# Side-chain swaps in a minibinder against an IrrE-like protein

The target was an IrrE N-terminal-like domain-containing protein from Bacillus.

Target sequence: MYQLSLLEDRIKTIYTGIGIADPGTWDLELIADRLKIIVHYKNRSSVAVKLLGMACIILDSRLSKKKQWEDFSHELCHHINHVGVQYKLPPLFRELQENQANAFMYHFAVPSFMLKNIKLPATKRESISLISDLFQVTHPFAEKRLDMYFRKLFSFKYQSFMIQKNKEREKILYANN

Starting minibinder: MSEEEKEELKKREKEVIEEMKGVPKSASKAKKREVQSKFIEAIDLDPAFLFIAQDLNDELYGN

All structures and outcomes here were predicted by a model, and experiments might show something different.

## The target-facing sides of helices 2 and 3

The first step combined K32L in helix 2 with N57F in helix 3, and it ranked lower than the start, which remained the working design. Binder Lys32 had rested against target Met54, while Asn57 had touched target Lys50 and hydrogen-bonded to the target backbone at Leu52 and Gly53. The variant could not be placed reliably, and neither swap could be blamed alone.

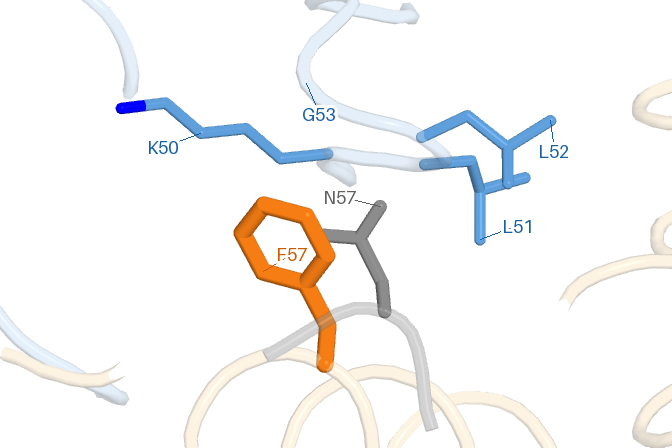
N57F beside target Lys50, Leu51, Leu52 and Gly53, with the old side chain gray, the new one orange and target residues blue. Here and below, any dashes link polar atoms that lie close in one sampled model; a bond that most other predictions lack is treated as absent in the text.

S37D, in helix 2, left the ranking about the same. The serine had only grazed target His40, and the aspartate found no lasting partner. Binder Lys29 lost its salt bridge to target Asp33, suggesting that this pairing mattered little. The swap was not kept.

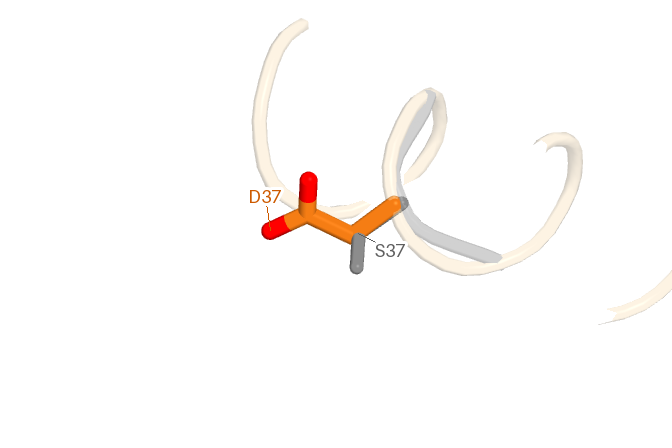
S37D, with the old binder laid onto the new pose and no target residue near enough to draw.

D55E, in helix 3, came out level in the prediction and was set aside. The longer acid preserved the salt bridge to target Lys88 and added a hydrogen bond to target Tyr87, without evident benefit.

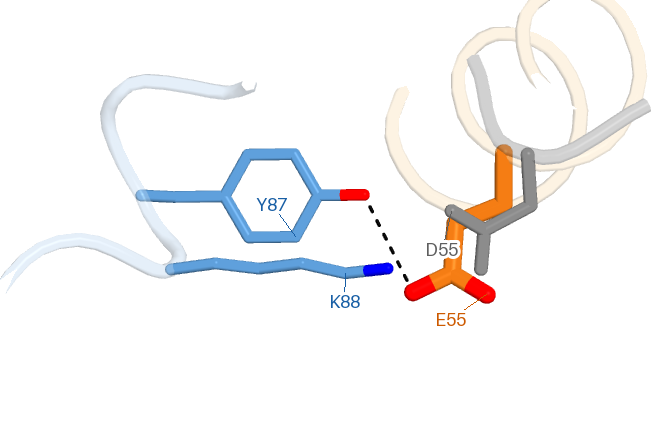
D55E with target Tyr87 and Lys88.

N57K made the design less likely to bind, by the model, and no dependable complex emerged. This swap isolated position 57. Lysine probably could not reproduce the hydrogen bonds that asparagine's short amide had made to the target's loop backbone.

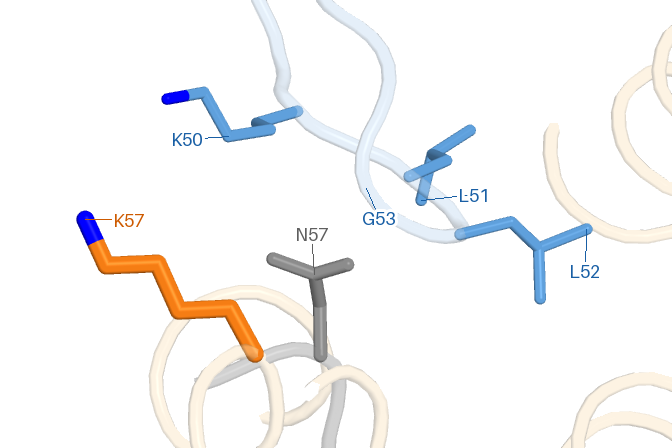
N57K beside target Lys50 through Gly53.

A53M, in helix 3, ranked alongside the working design and was not adopted. Alanine had just brushed target Leu51, whereas methionine settled against it. There seemed to be room for a larger nonpolar group, but little reward.

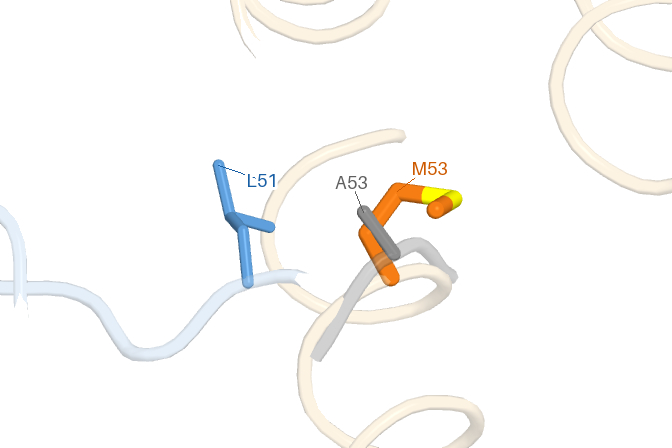
A53M next to target Leu51.

Pairing D55V with D58Y gave an equally good predicted binder. Val55 traded the salt bridge to target Lys88 for contact with target Tyr87. Tyr58 lay against target Val85 and Lys88, where the aspartate had scarcely reached Val85. The new packing may have offset the lost charge pair. Neither swap was carried forward.

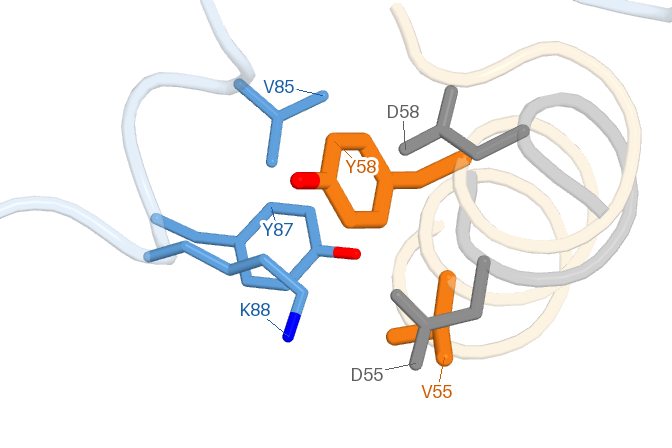
D55V and D58Y with target Val85, Tyr87 and Lys88.

## Along the target's strands and adjoining loop

I40K, in helix 2, came out behind in the prediction. The isoleucine had nestled among target His40, Lys42 and Ile58, and the variant had no trustworthy bound arrangement. A positive charge was probably unwelcome in a partly nonpolar site next to another lysine.

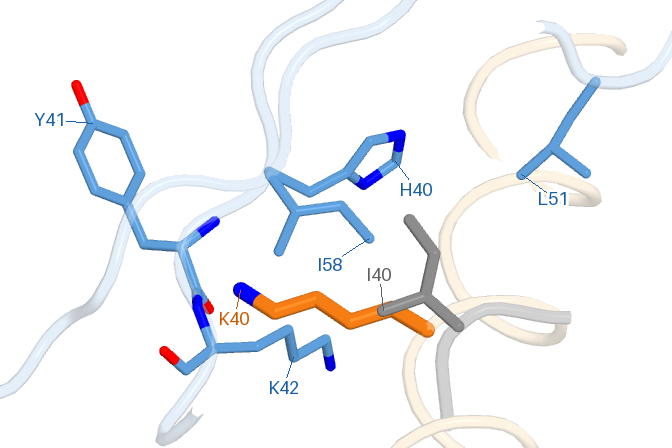
I40K laid onto the earlier design's pose, among target His40, Tyr41, Lys42, Leu51 and Ile58.

Q36L with Q54M made no real difference to the ranking. In helix 2, Leu36 retained contact with target Ile38 and Leu51 but gave up hydrogen bonds to target His40 and the Leu51 backbone. In helix 3, Met54 lost the bond to the target's Lys50 backbone and made only glancing contacts. A new salt bridge from binder Asp58 to target Lys88 may have helped compensate. The working design kept both glutamines.

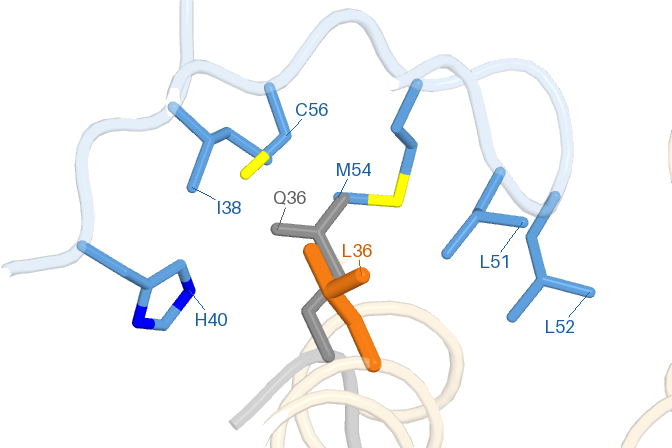
Q36L among target Ile38, His40, Leu51, Leu52, Met54 and Cys56.

N57I produced a poorer predicted binder, whose position on the target was uncertain. Isoleucine is close to asparagine in size, but its branched, nonpolar side chain cannot hydrogen-bond to the backbone of target Leu52 and Gly53. That again pointed to the amide.

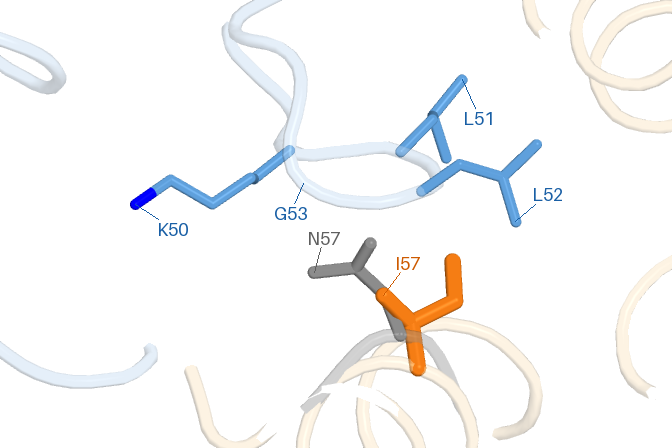
N57I alongside target Lys50 through Gly53.

F51Y and N57Y, both in helix 3, together ranked lower and yielded no reliable complex. Binder Phe51 had leaned on target Tyr87. The swaps could not be separated, though losing Asn57's hydrogen bonds would fit the other results at that position. The start was still the working design.

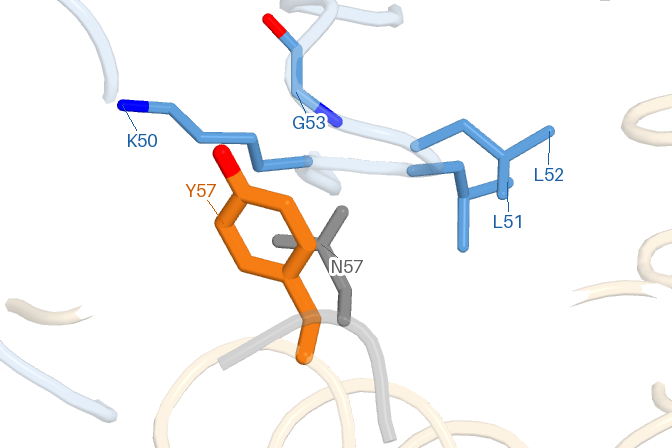
N57Y with target Lys50, Leu51, Leu52 and Gly53.

## Helix 3 and the end of helix 2

I52E, in helix 3, came out ahead in the prediction and became the working design. Neither side chain held a steady contact with the target. Elsewhere, the backbone of binder Ile40 gained a hydrogen bond to target Lys42, while the remaining shifts had also appeared in neutral steps. The contacts did not clearly explain the gain, although glutamate may better suit a solvent-facing position.

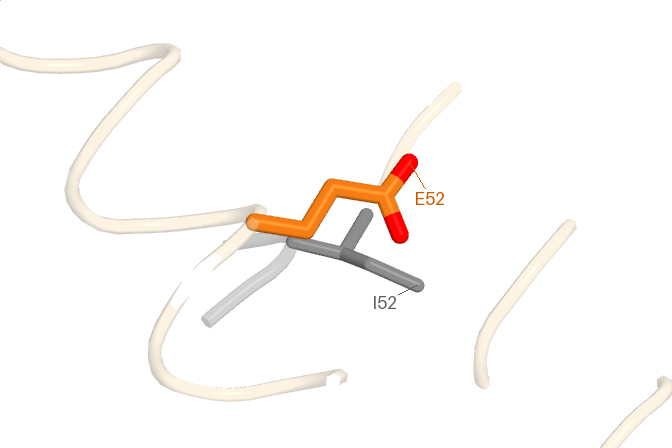
I52E, with no target residue close enough to show.

I40V, added to that design, ranked higher and was kept. Valine touched the same target residues, His40, Lys42 and Ile58, and preserved the backbone hydrogen bond to Lys42. Being one carbon smaller, it perhaps fitted more comfortably, but the unchanged contacts gave no explanation.

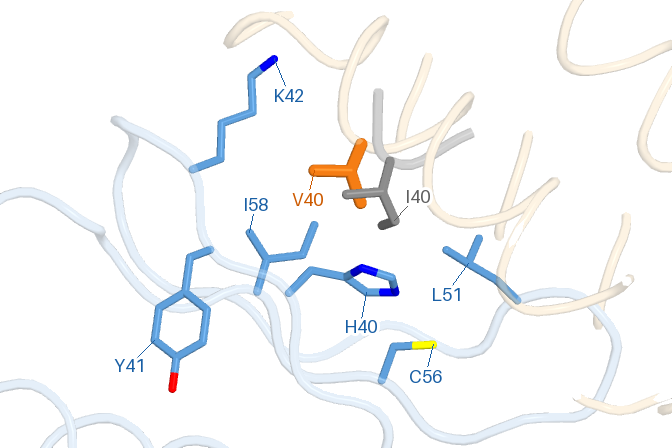
I40V among target His40, Tyr41, Lys42, Leu51, Cys56 and Ile58.

A53E left the design far less likely to bind, by the model, and was dropped. Alanine had sat at the edge of target Leu51, and the variant could not be positioned with confidence. Since methionine had been tolerated here in the starting design, charge beside a nonpolar surface was a likelier cause than size.

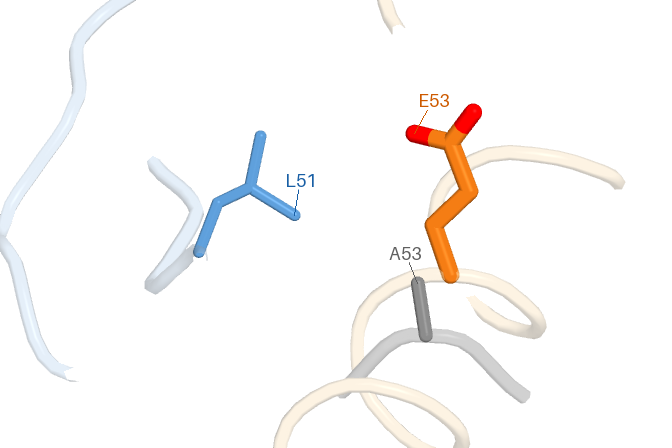
A53E beside target Leu51.

D44A, in helix 2, gave a far better predicted binder and entered the working design. The aspartate had lacked a stable partner, whereas alanine tucked against target Lys42. Binder Glu41 also formed a salt bridge with that lysine, and binder Gln36 and Asn57 gained hydrogen bonds to the target backbone at Met54 and Lys50, respectively. Alanine is small and favors helices, so it may have let the whole binder seat more closely.

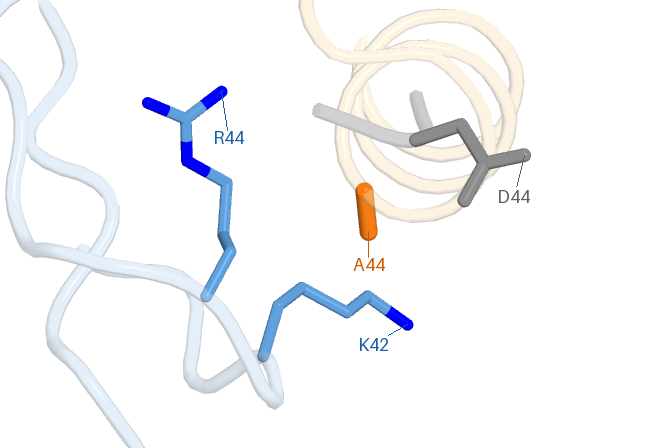
D44A with target Lys42 and Arg44.

## Around target Val85 and Tyr87

V16L in helix 1 and F51E in helix 3 together ranked higher, and both were carried forward. Position 16 had no persistent target contact before or after. Glu51 lay against target Tyr87, as phenylalanine had, and added a hydrogen bond to it through the binder's backbone. That bond or altered packing within the binder could have helped, but neither swap was tried alone.

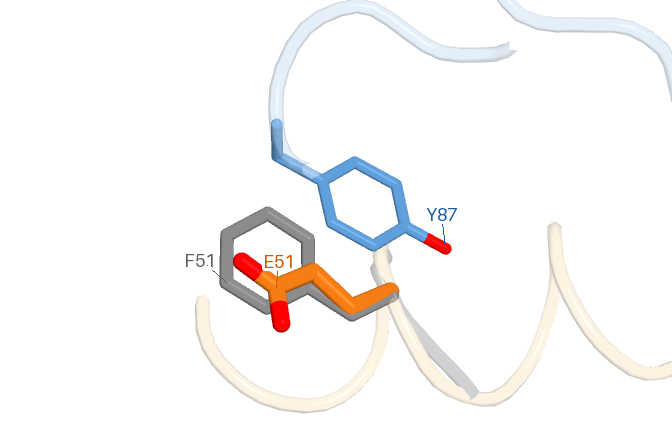
F51E next to target Tyr87.

Q54F came out behind in the prediction and was not kept. Glutamine had touched target Val85 and hydrogen-bonded to the target's Lys50 backbone. The ring reached target Val49, Val85 and Tyr87 but lost that bond, and binder Asn57 lost its packing against target Lys50 and its bond to Gly53. Methionine had been tolerated here in an earlier paired swap, so the rigid ring's disturbance of Asn57 may have mattered more than the missing glutamine bond.

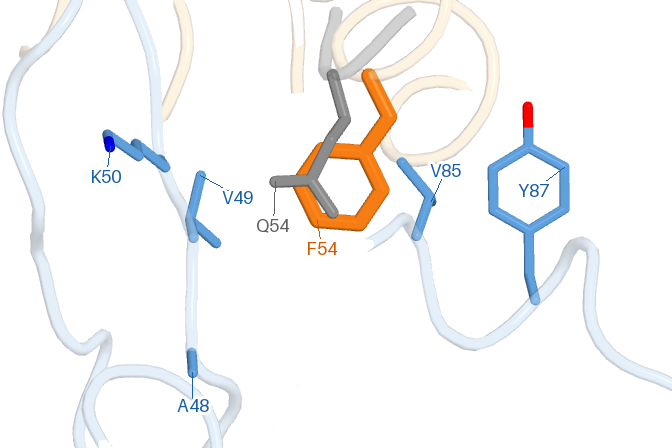
Q54F among target Ala48, Val49, Lys50, Val85 and Tyr87.

## The whole interface

The best design carried V16L, I40V, D44A, F51E and I52E. It ranked far higher than the start, and its interface was predicted with confidence.

Its sequence: MSEEEKEELKKREKELIEEMKGVPKSASKAKKREVQSKFVEAIALDPAFLEEAQDLNDELYGN

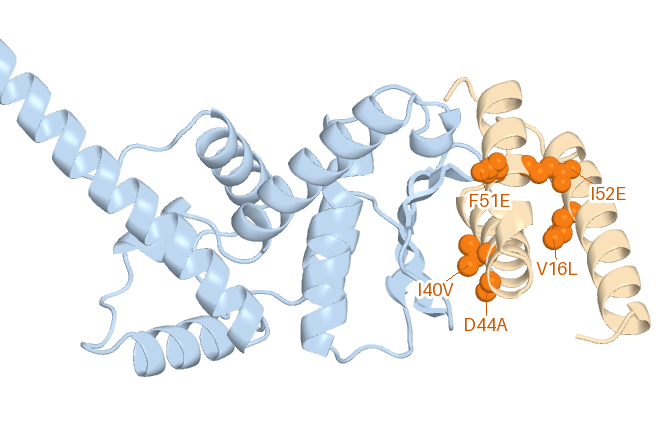
The final complex, with the target pale blue, the binder pale orange and side chains that differ from the start as orange spheres.

The predictions favored a binder that met the target's backbone from Lys50 to Met54 with amide side chains. Binder Asn57 was the clearest case, as every variant replacing it ranked lower. Gln36 and Gln54 bonded to the same stretch, though they could be exchanged together without evident cost. Around them, binder Met20, Val35, Phe39 and Tyr61 covered target Leu51 and Leu52, but were never varied.

Near target Lys42, the model preferred small nonpolar residues: valine at binder position 40 and especially alanine at 44. It also favored glutamate at 52, and Glu51 together with Leu16, while extra contacts from positions 53, 55 and 58 earned nothing evident. The swaps it disfavored were any tried at 57, lysine at 40, phenylalanine at 54 and, most strongly, glutamate at 53.